The target is a bacterial hydrogenase maturation protease.

Target sequence: MILIIAYGNSLRRDDGAGLVLAEVLERVWKDRRLEVHLESVHQLTPELAETIAGEQVSAVVFVDTRVVDPGVDNLKVQTRPLPPPENPSASMGHHVSPEVLMAYARYLYHKTPPAWLVTAPGVDFDHGEGLSQVALHALSGVPDFLRSLPCDWPLGPSRE

Starting nanobody sequence, numbered sequentially rather than by an antibody scheme: QVQLVESGGGSVQAGGSLRLSCAASGSISIIEAMGWFRQAPGKEREGVAALDIATGETYYANSVKGRFTVSLDNAKNTVYLQMNSLKPEDTALYYCAAGLSVRNLSKEIVVWVYWGQGTQVTVSA

Predicted starting complex, target first:
Amino acid sequence: MILIIAYGNSLRRDDGAGLVLAEVLERVWKDRRLEVHLESVHQLTPELAETIAGEQVSAVVFVDTRVVDPGVDNLKVQTRPLPPPENPSASMGHHVSPEVLMAYARYLYHKTPPAWLVTAPGVDFDHGEGLSQVALHALSGVPDFLRSLPCDWPLGPSRE
Amino acid sequence: QVQLVESGGGSVQAGGSLRLSCAASGSISIIEAMGWFRQAPGKEREGVAALDIATGETYYANSVKGRFTVSLDNAKNTVYLQMNSLKPEDTALYYCAAGLSVRNLSKEIVVWVYWGQGTQVTVSA
């Protein structure tokens, strides 16, 4: 099973782009007959580490917005692998990040599923609903984004 | 998996008519919107017409209102674009697209994730 964890604030325009991207990914992967579960939250919380450690979880895909300057930056959906989990004790008191959650899953639950971060570009973070044209255009590229990766990603050998 | 195949493009004199067809196949039950887009040489791709599959509501670009009509044949899983009173500025590569509707708080956002290969429409003066 692919676990998608999407986070962001839809009341801040493009800060909700990751939530929309995750629903698109979920539907496209289900159309490919993959087993998928989507967790959509306003912000990451420590209890998600137990979900990550579930017996059925074969890969974790975190989905967020990336702040970009459209004049100079890449305006496409991007992904990167998350590094191997680190010791969580040094960073636990301030902020819950994907890396911190993967460290919790390793040290508290003895599970280290492969993990990736996927980001949509965002240019508008004012208060309000709706996505910018930059974000919407990038989201229409999900089939091309998936085609650029190994056909079994995120479950396959791209775990390096 | 969703596949879209356009047909019906061609050459026509100004004032003429064409009907484009887009046949959808595969896992079409996931599709919530169908639309037509076009791209003229040297220009950005633009939306032309769209149809909400559940409600039948239609939407048009201002440049084509009253001249173009989008419709759906559910039995054939085919969307049509009837183009009347064609102008030289309607010359473009026309694309069919299929979209997913995603709720973003109080708004429904259509994300156009499936695209056809396009069909050429050429309107001579």

Every structure and binding outcome here is computed, not measured.

Do R103K and I109D make the binder stick better? In its CDR3 loop, Arg103 grazes target Glu23, and Ile109 rests against target Leu131.

Prediction: No, binding is far worse, so the starting design remains the current lead. Lys103 gains a backbone hydrogen bond with Glu23, Asp109 meets target Leu136 instead, and binder Leu105 changes partners. A charge among leucines is a plausible cost.

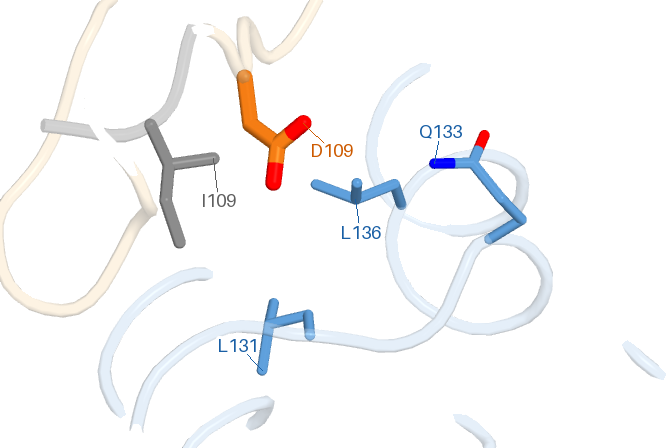
I109D near target Leu131, Gln133 and Leu136, with the old side chain gray, the new one orange and target residues blue. The close-ups each come from a single predicted structure, whose polar contacts are dashed; the description keeps to bonds found in a majority of the models.

Any binding penalty from I30T and S106Y? Ile30 in CDR1 touches target Asp31, while Ser106 in CDR3 makes backbone and side-chain hydrogen bonds with target Glu129.

Prediction: Yes, a large penalty. Thr30 still touches Asp31, but Tyr106 hardly reaches Glu129. Losing the serine's hydrogen bonds probably contributes.

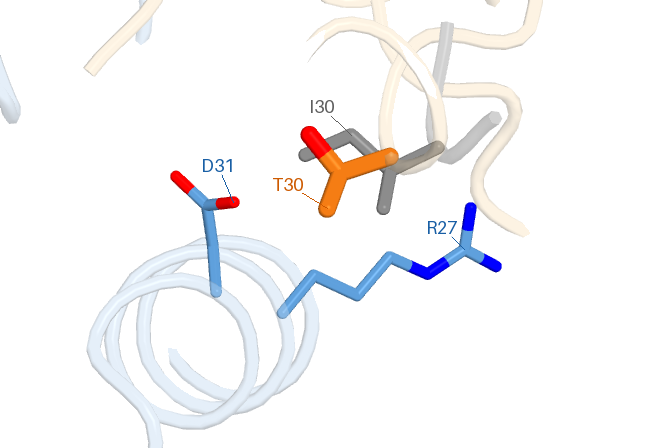
I30T beside target Arg27 and Asp31.

Is L100A with L105Y an improvement or a regression? In CDR3, Leu100 lies against target Val24 and Arg27, and Leu105 against target Ser10, Leu11 and Glu129.

Prediction: A large regression. The binder cannot be placed reliably on the target, so there are no contacts to explain the loss.

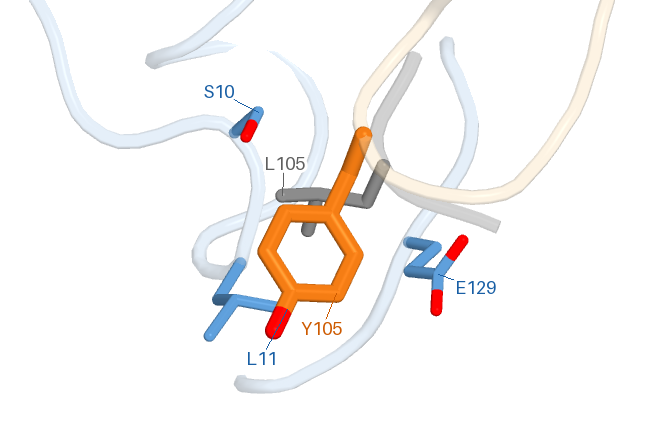
L105Y with target Ser10, Leu11 and Glu129.

How should S27M with S106D rank against the current lead? Ser27 in CDR1 hydrogen-bonds to target Asp31, as binder Ser106 does to target Glu129.

Prediction: Below it. Met27 touches Asp31 without the hydrogen bond, although binder Val2 gains a backbone bond there. Asp106 makes no lasting contact, perhaps because Glu129 repels it.

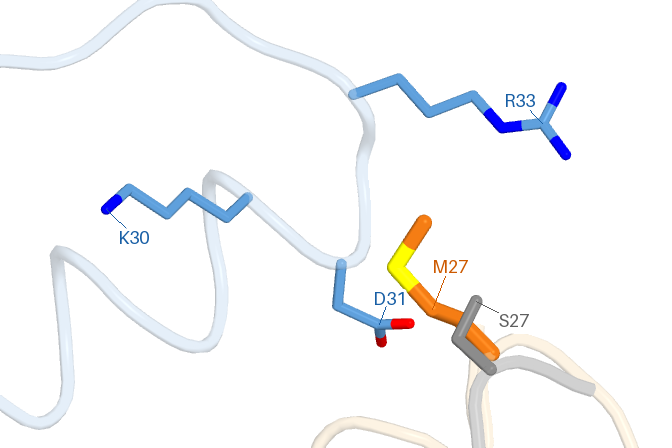
S27M with target Lys30, Asp31 and Arg33.

Do S27M and R103H hurt or help? Binder Ser27 hydrogen-bonds to target Asp31, whereas binder Arg103 only brushes target Glu23.

Prediction: They hurt. Met27 scarcely meets Asp31, and His103 is as peripheral as the arginine. The missing serine hydrogen bond is the likelier cause.

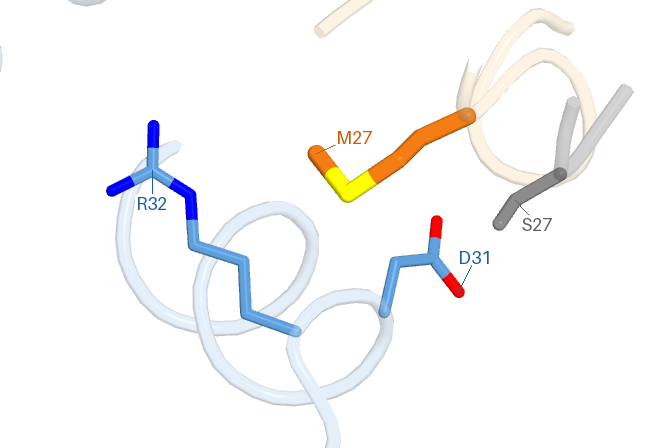
S27M beside target Asp31 and Arg32.

Do I30L and V113L make the binder hold on better? Binder Ile30 contacts target Asp31, and Val113 in CDR3 contacts target Pro143.

Prediction: Yes, binding improves, and this design becomes the current lead. Leu30 adds target Arg27 and Val28 to its contacts, and Leu113 adds target Val24 and Ser140. Binder Ser29 also gains a hydrogen bond to Asp31, and binder Tyr114 settles against Pro143. The leucines seem to cover the target's helices more fully, though their contributions cannot be separated.

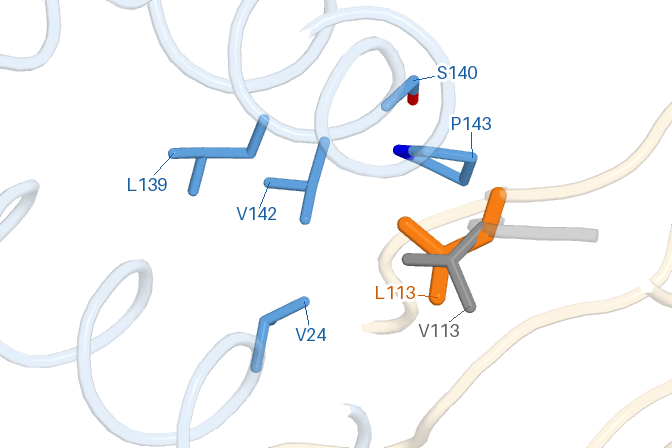
V113L among target Val24, Leu139, Ser140, Val142 and Pro143.

Is there a penalty for L30T and L100P? Binder Leu30 spans target Arg27, Val28 and Asp31, and binder Leu100 covers target Val24 and Arg27.

Prediction: Yes, so both leucines stay. Thr30 keeps the same neighbors, but Pro100 loses Val24. Reduced hydrophobic contact may be responsible, and proline could also constrain the loop unfavorably.

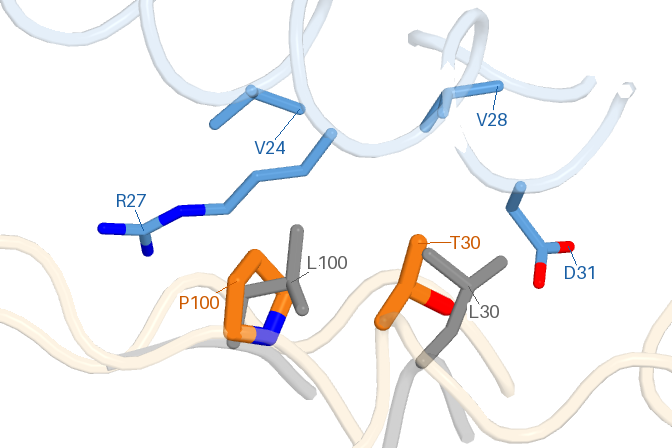
L30T and L100P with target Val24, Arg27, Val28 and Asp31.

Is L100P with S106G a step forward or back? Binder Leu100 sits on target Val24 and Arg27, and binder Ser106 hydrogen-bonds to target Glu129.

Prediction: A step back. Pro100 again misses Val24, Gly106 has no stable contact, and binder Ile109 leaves target Leu131. A new salt bridge from binder Lys107 to Glu129 apparently cannot make up for these losses.

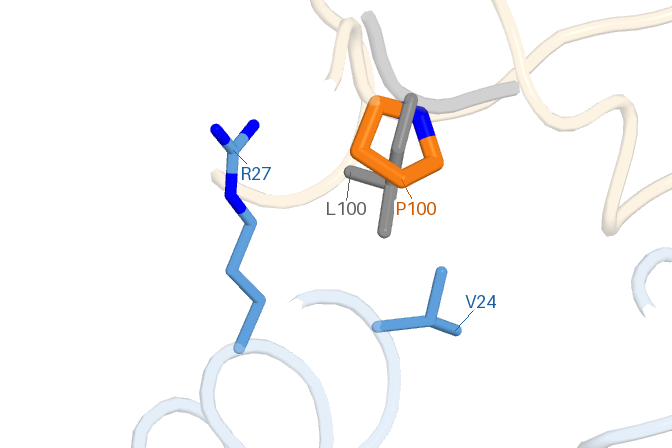
L100P beside target Val24 and Arg27.

Where does V102F with R103L rank against the current lead? Val102 in CDR3 touches target Val20 and Glu23, and binder Arg103 skims that same glutamate.

Prediction: About level, and the edits are not kept. Phe102 additionally reaches target Val24, while Leu103 has no steady partner. Binder Ser101 loses its backbone hydrogen bond with target Arg27, and binder Asn104 leaves Val20, so gains and losses may cancel.

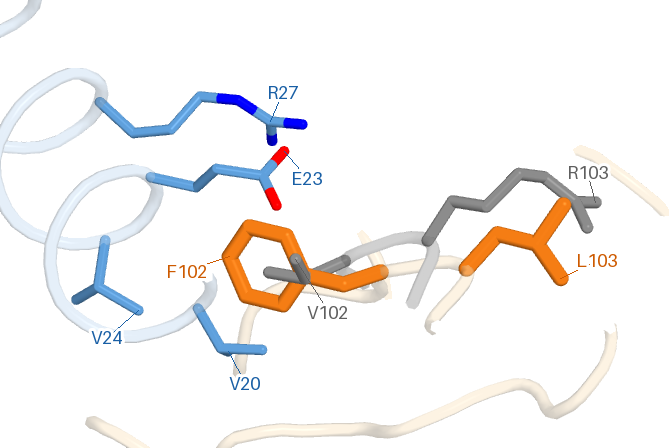
V102F and R103L with target Val20, Glu23, Val24 and Arg27.

Does the binder stick better with V102I and N104L? Its Val102 meets target Val20 and Glu23, while Asn104, also in CDR3, hydrogen-bonds to target Ser10 and touches Val20.

Prediction: Yes, and this design becomes the current lead. Ile102 adds target Val24, and Leu104 nestles among target Ser10, Leu19, Val20 and Leu131. Burying this largely nonpolar surface probably outweighs the hydrogen bonds lost from binder Asn104 and Ser101. Neither edit is tested alone.

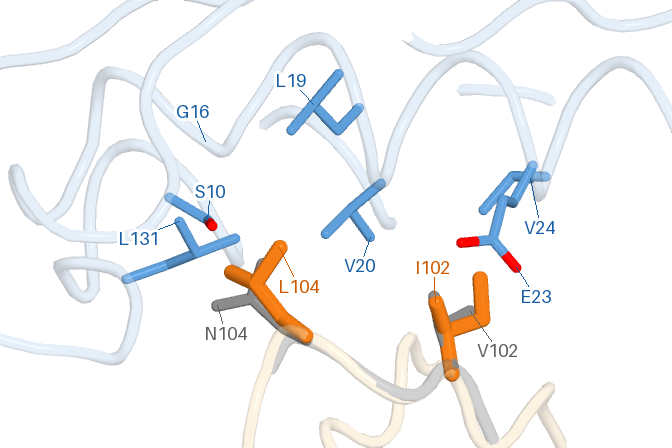
N104L and V102I with target Ser10, Leu19, Val20, Glu23, Val24 and Leu131.

Any binding cost from L105G and W112Y? Binder Leu105 lies on target Ser10, Leu11 and Glu129, and Trp112 in CDR3 has a backbone hydrogen bond with target Ser140.

Prediction: Essentially none, and no bonus either, so the current lead stands. Gly105 only grazes Ser10 and Glu129, as Tyr112 does Ser140. The original contacts may contribute little.

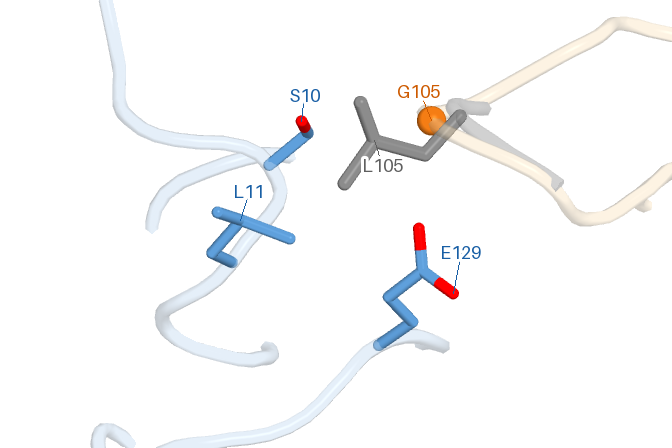
L105G with target Ser10, Leu11 and Glu129.

Are S106T and Y114V together an improvement or a regression? Binder Ser106 hydrogen-bonds to target Glu129, and Tyr114 at the end of CDR3 leans on target Pro143.

Prediction: A regression. Thr106 preserves the hydrogen bonds and adds packing, but Val114 loses touch with the target, and binder Leu113 leaves target Ser140. This points toward the missing aromatic ring without clearing the threonine.

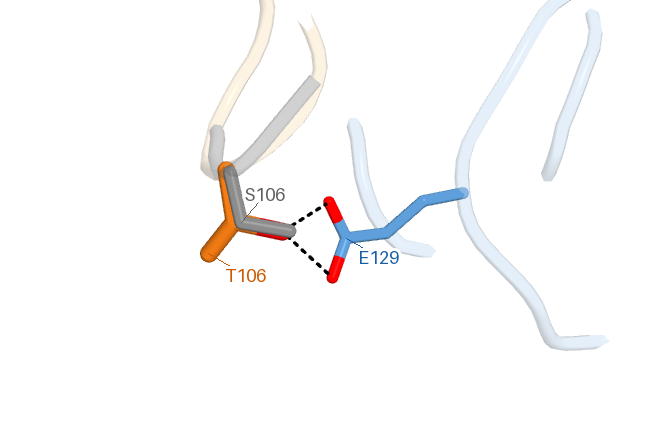
S106T beside target Glu129.

How does S29G with K107I rank against the current lead? Ser29 in CDR1 hydrogen-bonds to target Asp31, and Lys107 in CDR3 rests on target Glu129.

Prediction: Far below it. Gly29 loses contact, and Ile107 moves to target Ser10, Gly16 and Val20. Binder Ser101 and Ser106 gain hydrogen bonds, but binder Ile102 loses target Val24, and binder Leu104 loses target Ser10 and Leu131. The isoleucine may displace better packing, compounding the lost bond to Asp31.

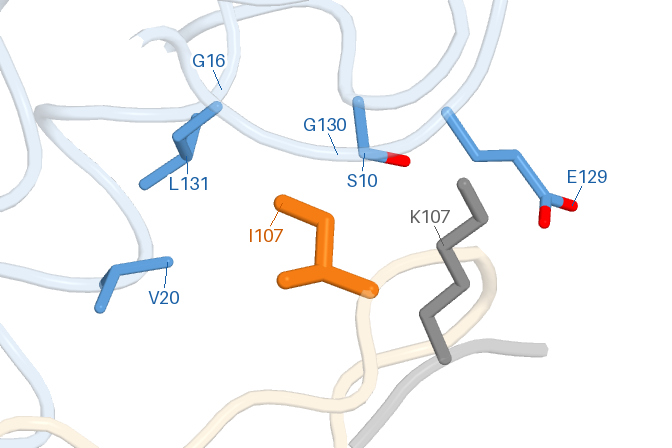
K107I among target Ser10, Gly16, Val20, Glu129 and Leu131.

Do E32D and R103F help or hurt? Glu32 in CDR1 forms a salt bridge with target Arg27, and binder Arg103 lightly touches target Glu23.

Prediction: Neither, so the current lead stays. Asp32 keeps the salt bridge, and Phe103 remains marginal. New backbone hydrogen bonds at binder Leu30 and Lys107 may offset binder Ser29 losing its bond to target Asp31 and Leu30 leaving target Val28.

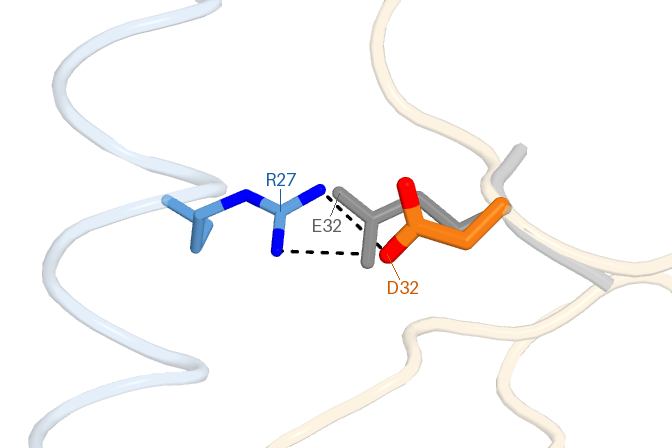
E32D beside target Arg27.

Do L105H and I109L strengthen binding? Binder Leu105 contacts target Ser10, Leu11 and Glu129, and binder Ile109 contacts target Leu131.

Prediction: No, binding stays roughly where it is, and the edits are dropped. His105 retains Leu11 and Glu129, and binder Lys107 gains a backbone hydrogen bond with Glu129. Leu109 still meets Leu131, suggesting that a similar nonpolar side chain serves equally well.

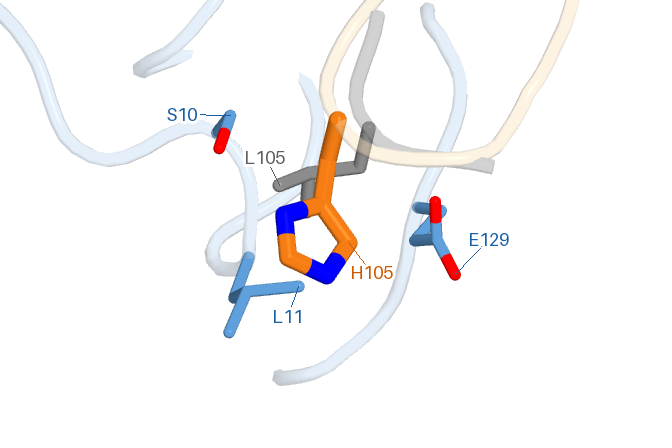
L105H with target Ser10, Leu11 and Glu129.

The best design overall carries I30L, V102I, N104L and V113L. It is predicted to bind far better than the start, with a confidently modelled interface.

Final sequence: QVQLVESGGGSVQAGGSLRLSCAASGSISLIEAMGWFRQAPGKEREGVAALDIATGETYYANSVKGRFTVSLDNAKNTVYLQMNSLKPEDTALYYCAAGLSIRLLSKEIVVWLYWGQGTQVTVSA

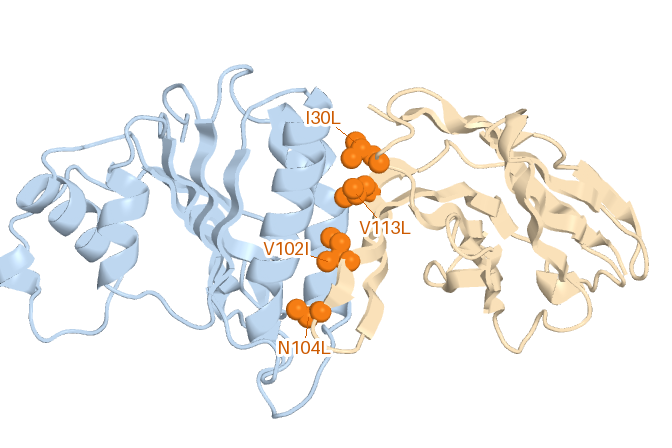
The final complex, with the target pale blue, the binder pale orange and the side chains changed by I30L, V102I, N104L and V113L as orange spheres.

Against this target, the predictions favor broad aliphatic packing. Binder Leu30, Leu100, Ile102 and Leu113 cover the helical surface around target Val20, Val24, Val28 and Pro143, with binder Val111 and the ring of Tyr114 alongside. Binder Leu104 and an isoleucine or leucine at 109 extend that cover to target Leu131.

Around this patch, they favor small hydrogen-bonding side chains: binder Ser27 and Ser29 facing target Asp31, and binder Ser106 facing target Glu129. Either acidic residue at binder position 32 pairs with target Arg27. Binder positions 103, 105 and 112 tolerate some variation.

Because the edits come in pairs, individual effects remain inferences. With that caution, the predictions argue against a charge at binder position 109, alanine or proline at 100, isoleucine at 107, and giving up Ser27, Ser106 or Tyr114.